# Fitting an antibody Fv to phosphoglycolate phosphatase

An arginine on a loop, flanked by a helical face and a short strand, marks this site on phosphoglycolate phosphatase from the Bacillus cereus group. The structures and binding effects described here are model predictions, and experiments might show otherwise.

Target: MPQTKYRYAATSSRKTWLDLTKCAVIGDRWTDIVAGATVHATTILVRTGAGYDALHTYRDKWAHIEPNYIAENFEDATNWVLNQL

Starting antibody Fv: VH: DVQLQESGPSLVKPSQTLSLTCSVTGDSVSSDIWSWIRKFPGNRLEYMGYVNSDGIIYYNPSLKSRISITRDTSKNQYYLDLNSVTTEDTATYYCANLQSGYWGQGTLVTVSA VL: DIVLTQSPATLSVTPGNSVSLSCRASQSVQNLLHWYQQKSHESPRLLIKYASTLDSGIPSRFRGRGRGTRFRLSINSVETEDFGMYFCQQDYRTPITFGGGTKLEIK

Structure prediction before any mutation:
Amino acid sequence: MPQTKYRYAATSSRKTWLDLTKCAVIGDRWTDIVAGATVHATTILVRTGAGYDALHTYRDKWAHIEPNYIAENFEDATNWVLNQL
Amino acid sequence: DVQLQESGPSLVKPSQTLSLTCSVTGDSVSSDIWSWIRKFPGNRLEYMGYVNSDGIIYYNPSLKSRISITRDTSKNQYYLDLNSVTTEDTATYYCANLQSGYWGQGTLVTVSA
Amino acid sequence: DIVLTQSPATLSVTPGNSVSLSCRASQSVQNLLHWYQQKSHESPRLLIKYASTLDSGIPSRFRGRGRGTRFRLSINSVETEDFGMYFCQQDYRTPITFGGGTKLEIK
């Protein structure tokens, strides 16, 4: 059974084609989650850094968006993504 | 290790302002999120609010008209003011960092004439 | 507000037996459900974070599970030091809320 790869968007300086619906966005800011949700990527909010603020102080700015997973840290986030393959 | 310690009066009269201080050691109040929680008689916990690393404040809407949370980064302290108290504000007040799970020992504040 | 409903309110157990405590959320909190223990005259102590992760120093007889709206805390072979109050807490949606608690007491 082939593994579904998760990818992040490449920079404009490279000729890379991505299926963003098969990508994961891992970030600690609500703007990262909005960006991922807009392109229907899998979204993971990390609670380290600004992530707690995203869920509480800034929740109203992205109230209609639900992340797919909320991780304690980046290690938890990457482990979760790998377990979804 | 992070330690938090509440201080302030144990008795406050109705209609006055309840004022508490949380002293933090082992971490900076200018980093992370620092909360106030209270526990009523009968074991009901209520989240009151926090100050975040940028100094931005969140208040529980149920308290928004009466609550003020501030901080003093030079003293590594943050504060709770609760205005116009009634006997229903009698509770044990905790300061806490909920992300790390560290809580102060708690201070009982009784509101009574 | 997200309401957390804990059951039972009181659970009587003989040391050595195992128990399971329930926490039900009024709407999904994903995995942002944490468990605290509070003994008399002590501050709450974090046991389980993110539904299933033991906090540092917590004995392995404690186990958390669940996601979404239904969560359980299990204690295998209850010890006398385990008696006290247990609270669930969510920080998925503002305001942060706590459950009403389960008192674990000696039978």

Numbering runs sequentially along each chain and follows no antibody scheme. Each trial mutated the best design so far, called the template, and was compared with it.

## CDR-H2 and the light-chain loops

Trial 1 examined heavy-chain Asn52 to Val with light-chain Tyr92 to Arg. Predicted binding was greatly diminished. Asn52, in CDR-H2, had hydrogen-bonded to target Asp53, which valine's side chain cannot do. Tyr92, in CDR-L3, had bonded to target Glu66 and rested against Ile70. The variant had no reliable pose, so its new contacts were unknown.

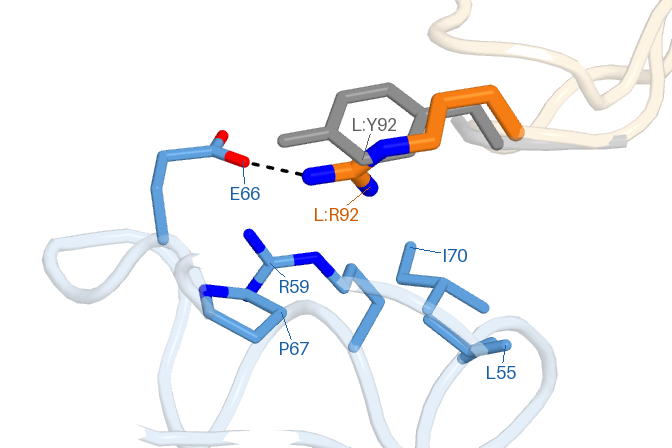
Light-chain Tyr92 to Arg near target Glu66 and Ile70, with the old side chain gray, the new one orange and target residues blue. The close-ups each come from a single predicted structure, whose polar contacts are dashed; only those that persist from model to model count as bonds in the text.

After heavy-chain Ile56 to Tyr and light-chain Lys49 to Tyr in trial 2, predicted affinity was far lower. Ile56, in CDR-H2, had only grazed target Thr57 and Tyr58, while framework Lys49 had formed a salt bridge with target Glu72. Lost charge or added bulk may explain why the binding position became uncertain.

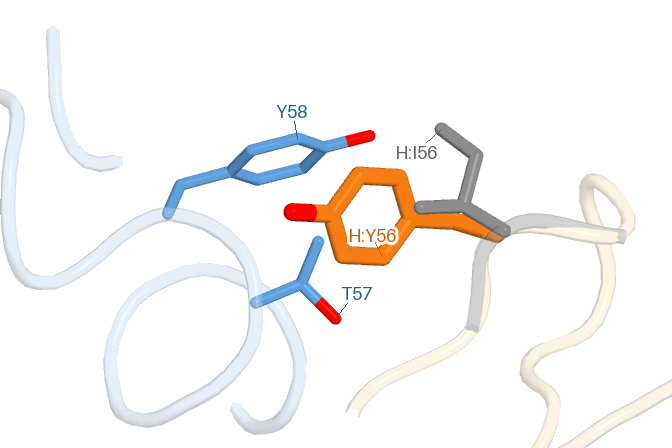
Heavy-chain Ile56 to Tyr, overlaid on the template's pose, near target Thr57 and Tyr58.

The trial 3 variant, light-chain Leu32 to Phe with Asp91 to Asn, was a much weaker predicted binder than the template. Leu32, in CDR-L1, had lain against target Arg47 and Ile70. Asp91, in CDR-L3, had paired with Arg47, and asparagine keeps its shape without its charge. No dependable complex emerged.

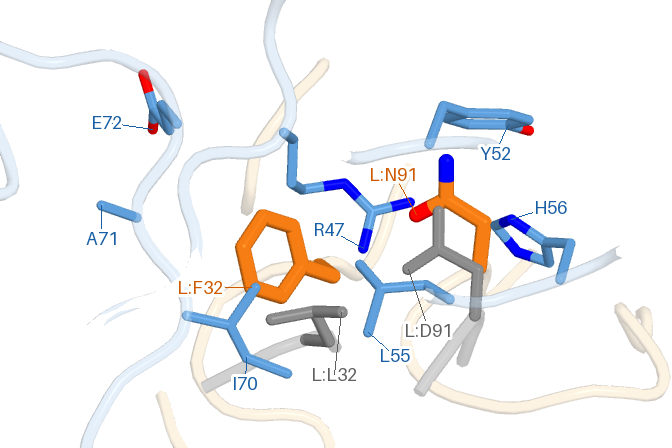
Light-chain Asp91 to Asn and Leu32 to Phe near target Arg47, His56 and Ile70.

Trial 4 tested light-chain Asn31 to Thr with Tyr50 to Val. Modelled binding was essentially unaffected. In CDR-L1, Thr31 gave up the hydrogen bond to the target's Ile70 backbone, and in CDR-L2, the smaller Val50 reached target Glu72 but no longer Arg47. A new bond from light-chain Asp91 to target Tyr52 may have compensated.

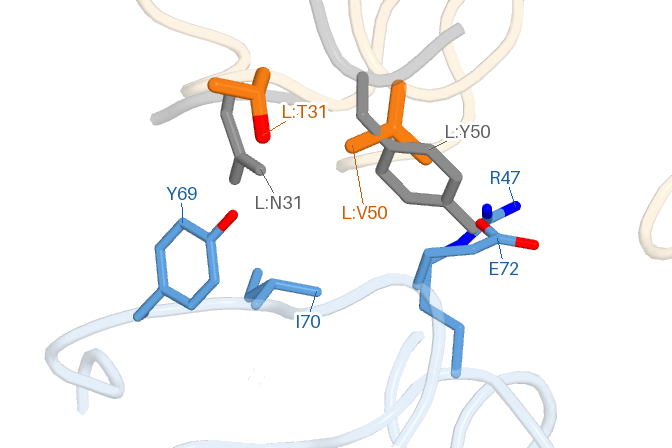
Light-chain Tyr50 to Val and Asn31 to Thr near target Arg47, Ile70 and Glu72.

With light-chain Leu32 to Asp and Arg93 to Ile in trial 5, expected affinity fell sharply. The first put a charge where leucine had covered target Ile70, and the second removed a CDR-L3 salt bridge to target Glu66. The pose was too uncertain to show which mattered.

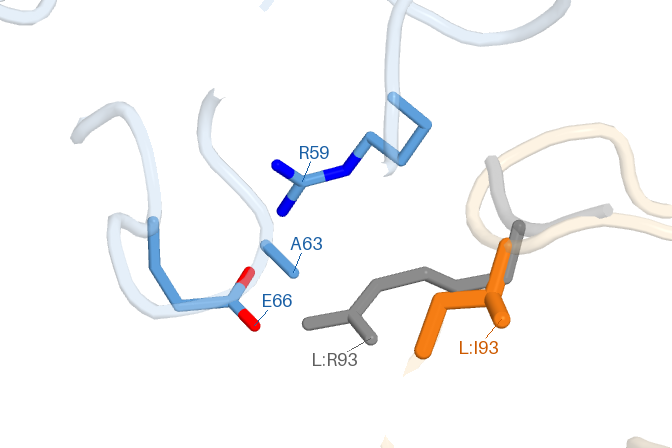
Light-chain Arg93 to Ile, overlaid on the template's pose, near target Arg59 and Glu66.

Trial 6 combined heavy-chain Asn52 to Lys and Ser53 to Arg with light-chain Lys49 to Leu and Ile96 to Leu, giving a weaker predicted binder. Ser53 had made no lasting contact, and Ile96, in CDR-L3, had leaned on target His56. Positive charge near target Asp53 might seem attractive, but the variant, which also lacked the Lys49 salt bridge, found no clear pose.

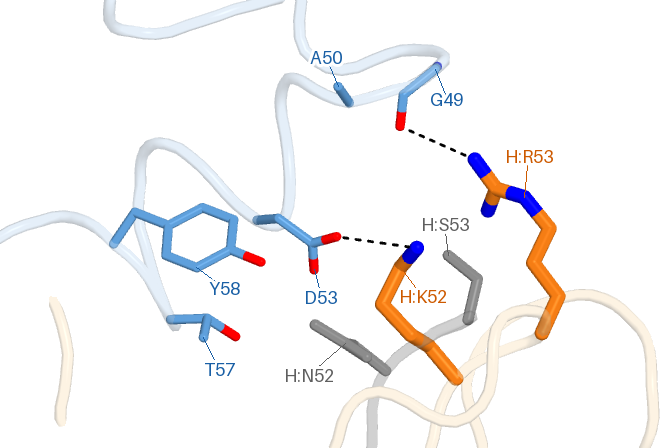
Heavy-chain Asn52 to Lys and Ser53 to Arg near target Asp53, Thr57 and Tyr58.

## CDR-L3 and its neighbours

Trial 7 examined light-chain Tyr50 to Asp with Tyr92 to Asn. Computed binding was diminished. Asp50 gained a salt bridge to target Arg47, while light-chain Asp91 lost its own. The short Asn92 only brushed target Glu66 and Ile70, and light-chain Asn31 lost its bond to the Ile70 backbone. These losses plausibly outweighed the new charge pair.

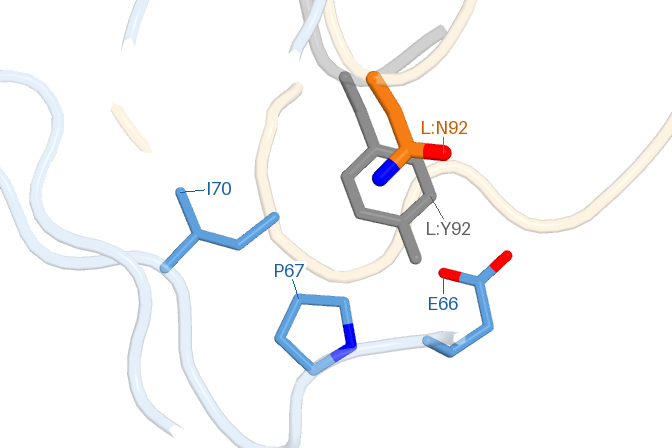
Light-chain Tyr92 to Asn near target Glu66, Pro67 and Ile70.

After heavy-chain Asn52 to Tyr and light-chain Asn31 to His, Arg93 to Pro and Ile96 to Arg in trial 8, predicted affinity was much lower. The original residues had engaged target Asp53, Ile70, Glu66 and His56, respectively. Proline restricts a loop's backbone and arginine is awkward to bury, but without a trustworthy pose no single cause stood out.

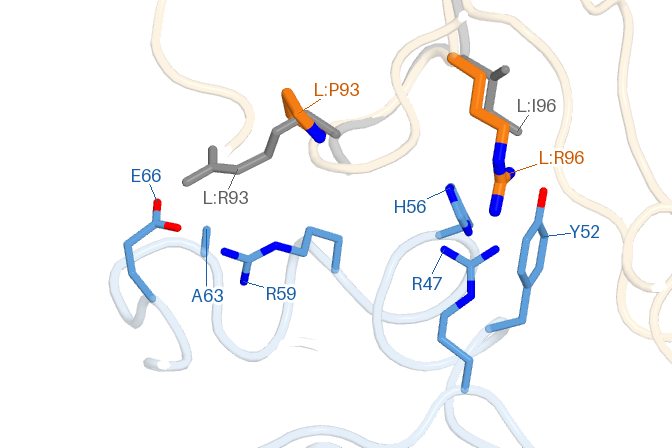
Light-chain Ile96 to Arg and Arg93 to Pro, overlaid on the template's pose, near target His56, Arg59 and Glu66.

The trial 9 variant, heavy-chain Asn52 to Val with light-chain Asp91 to Pro, was a far weaker binder in the model. It removed the polar partners of target Asp53 and Arg47 together, which may be why it could not be placed with confidence.

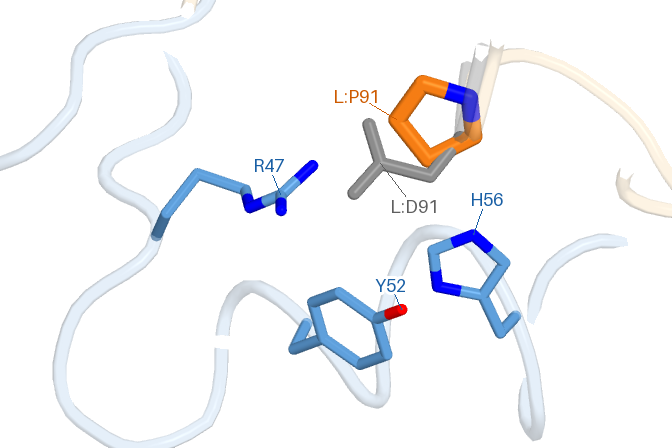
Light-chain Asp91 to Pro, overlaid on the template's pose, near target Arg47, Tyr52 and His56.

Trial 10 paired heavy-chain Asp54 to Ser with light-chain Arg93 to Tyr. Predicted binding was about unchanged. Neither residue at CDR-H2 position 54 held a steady contact. Tyr93 gave up the salt bridge to target Glu66 but also ended a like-charge approach to target Arg59, so the effects may have cancelled.

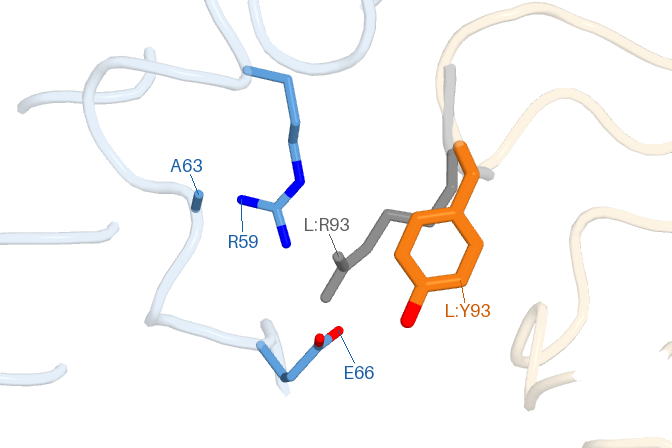
Light-chain Arg93 to Tyr near target Arg59, Ala63 and Glu66.

Following heavy-chain Ile33 to Met and light-chain Leu32 to Trp in trial 11, modelled affinity dropped steeply. Ile33, in CDR-H1, had nestled against target Tyr52, and Leu32 against Arg47 and Ile70. Longer or larger side chains may have crowded these spots, though no firm pose confirmed it.

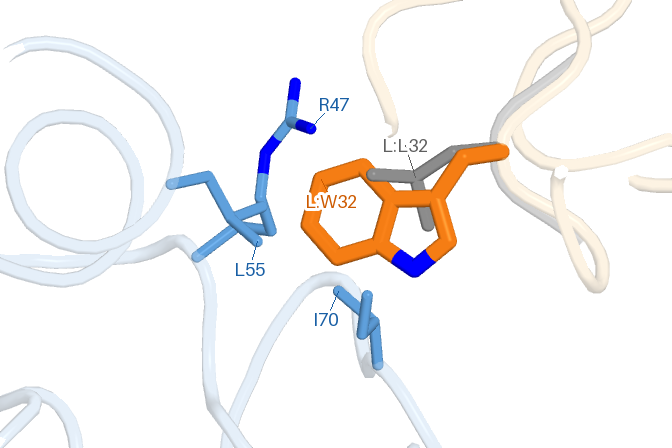
Light-chain Leu32 to Trp, overlaid on the template's pose, near target Arg47, Leu55 and Ile70.

In trial 12, heavy-chain Gln99 to Tyr with light-chain Asp91 to Tyr made a much weaker predicted binder. Gln99, in CDR-H3, had skimmed target Arg47 and Tyr52. The pair added bulky rings near Arg47 and took away its acidic partner, and the pose was unresolved.

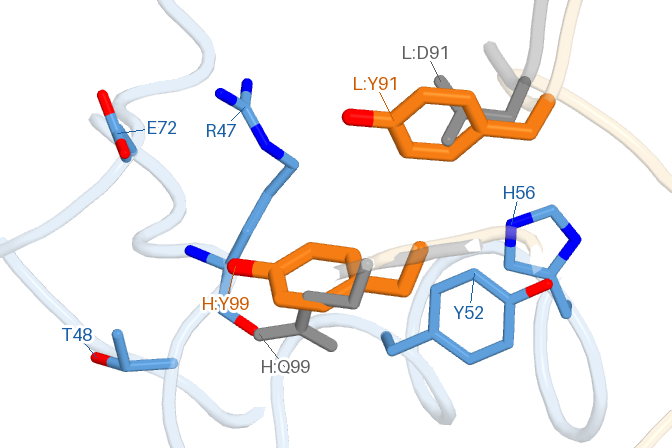
Light-chain Asp91 to Tyr and heavy-chain Gln99 to Tyr near target Arg47, Tyr52 and His56.

## The target's strand and adjoining loop

Trial 13 examined heavy-chain Ile57 to Thr with light-chain Asn31 to His. Predicted binding was enhanced, and this variant became the template. His31 kept the hydrogen bond to the target's Ile70 backbone and added ring packing against Tyr69 and Ile70, although light-chain Gln30 lost its bond to target Pro67. The new CDR-H2 threonine hardly reached the target, making histidine the likelier contributor, though it was not tested alone.

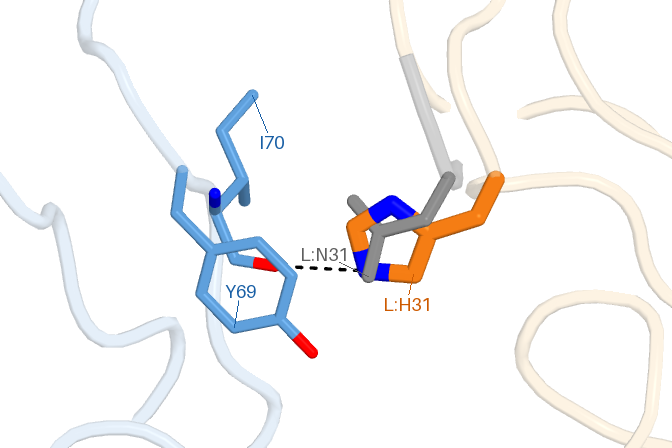
Light-chain Asn31 to His beside target Tyr69 and Ile70.

After heavy-chain Ile33 to Leu and light-chain His31 to Ile, Tyr92 to Leu and Thr94 to Leu in trial 14, computed affinity was far lower. Thr94, in CDR-L3, had lightly touched target Leu55 and His56. Aliphatic side chains could not reproduce the hydrogen bonding of histidine and tyrosine, a possible reason that no convincing complex formed.

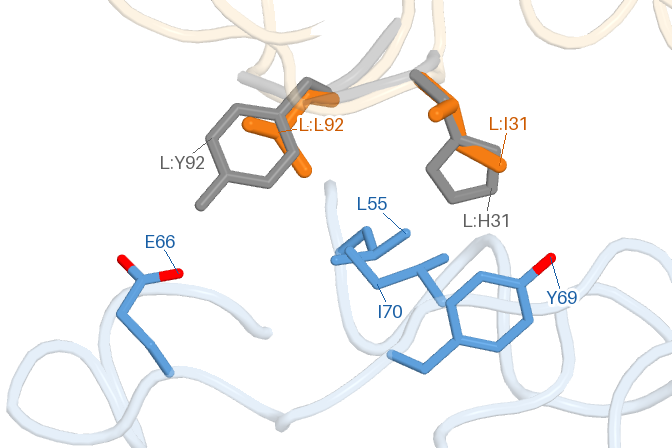
Light-chain His31 to Ile and Tyr92 to Leu, overlaid on the template's pose, near target Glu66, Tyr69 and Ile70.

The trial 15 variant, heavy-chain Ile56 to Leu with light-chain Arg93 to His, was little different from the template in predicted binding. Leu56 settled against target Tyr58, and light-chain Thr94 bonded to the target's Leu55 backbone. His93 made no lasting contact, again shedding both an attraction and a repulsion.

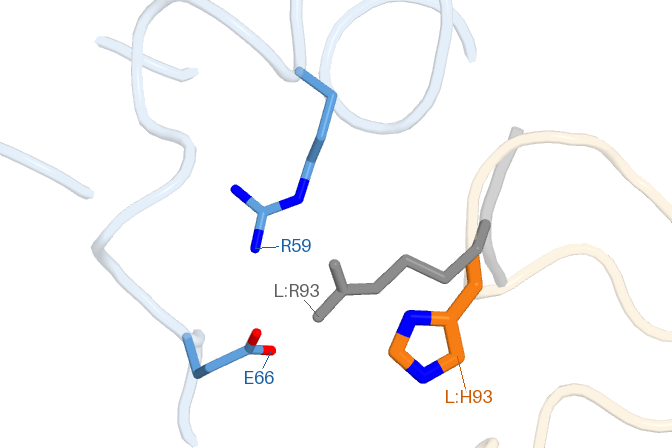
Light-chain Arg93 to His near target Arg59 and Glu66.

## The target's helical face

Trial 16 tested light-chain Tyr50 to Asp with Thr94 to Asp. Predicted binding was greatly enhanced, and both mutations entered the template. Asp50 formed a salt bridge with target Arg47 despite lying near the like-charged Glu72. Asp94 turned a glancing contact with target His56 into packing and a hydrogen bond. Asp50 had fared differently in trial 7, suggesting that its value depended on the surrounding residues, perhaps including light-chain Tyr92.

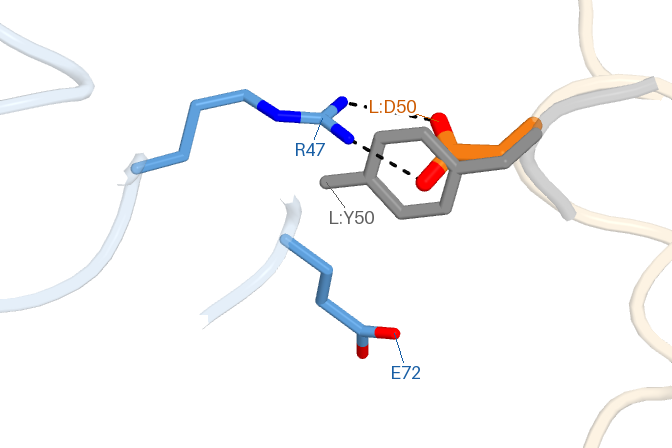
Light-chain Tyr50 to Asp near target Arg47 and Glu72.

After heavy-chain Tyr50 to Met and Gln99 to Glu in trial 17, expected affinity was much lower. Met50, in CDR-H2, still lay against target His56 and Thr57 but lacked tyrosine's hydrogen bonds to Thr57. Glu99 stayed against target Tyr52 but lost the bond to the Arg47 backbone. Light-chain Lys49 also lost its salt bridge, and together these polar losses may explain the decline.

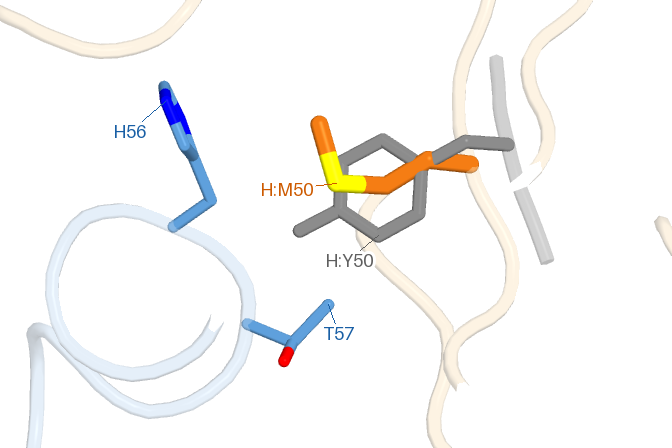
Heavy-chain Tyr50 to Met near target His56 and Thr57.

The trial 18 variant, heavy-chain Tyr50 to Met and Gln99 to Glu with light-chain Leu33 to Val and Asp94 to Thr, was a stronger predicted binder than the template and replaced it. Met50 packed as in trial 17, while the Glu99 backbone now bonded to target Tyr52. The restored Thr94 lay against target His56 and Arg59 and bonded to Asp60, which an aspartate would tend to repel. Val33, in CDR-L1, made no steady contact. The light-chain pair accounted for the reversal from trial 17, with Thr94 the more visible contributor, though an indirect effect of Val33 remained possible.

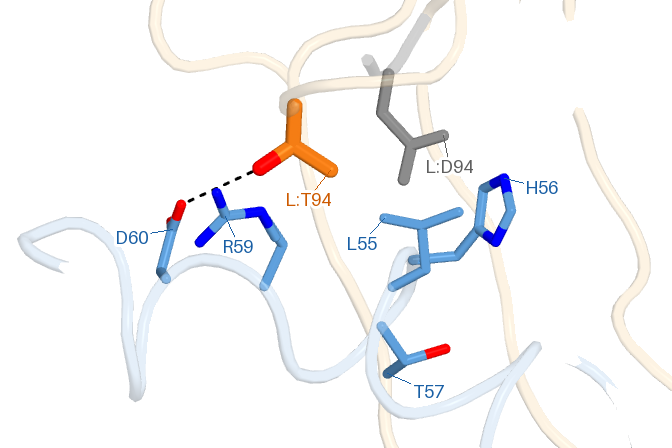
Light-chain Asp94 to Thr near target His56, Arg59 and Asp60.

## The complete interface

The trial 18 design was the best overall, with a confidently modelled interface and far better predicted binding than the start. It carried heavy-chain Met50, Thr57 and Glu99 and light-chain His31, Val33 and Asp50.

Final design: VH: DVQLQESGPSLVKPSQTLSLTCSVTGDSVSSDIWSWIRKFPGNRLEYMGMVNSDGITYYNPSLKSRISITRDTSKNQYYLDLNSVTTEDTATYYCANLESGYWGQGTLVTVSA VL: DIVLTQSPATLSVTPGNSVSLSCRASQSVQHLVHWYQQKSHESPRLLIKDASTLDSGIPSRFRGRGRGTRFRLSINSVETEDFGMYFCQQDYRTPITFGGGTKLEIK

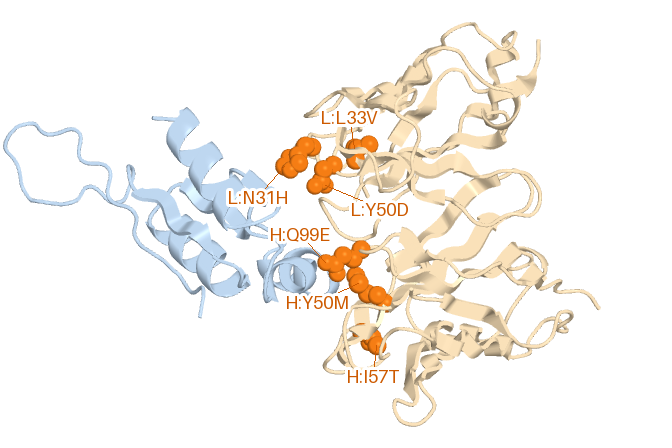
The final complex, with the target pale blue, the binder pale orange and side chains that differ from the start shown as orange spheres.

## What the target wants

Along the target's strand, the predictions favored a hydrogen-bonding ring at light-chain 31 against Tyr69 and Ile70, leucine at 32, and tyrosine at 92 to span Ile70 and Glu66. Target Arg47 was consistently offered an acid in the improved designs, ultimately light-chain Asp50.

On the helical face, they favored light-chain Asp91 and Ile96 against target His56, with a small polar residue at 94, threonine in the final setting. Heavy-chain Ile33 packed on target Tyr52, Asn52 supplied a hydrogen bond to Asp53, and Met50 covered His56 and Thr57. Light-chain 93 and heavy-chain 54 appeared more tolerant.

The predictions argued against bulk or charge at light-chain 32 and against replacing light-chain Asp91 or Tyr92 or heavy-chain Ile33 or Asn52, although those changes were only tried in combinations. They also favored judging mutations in context, since the same heavy-chain pair accompanied both a large loss and a gain.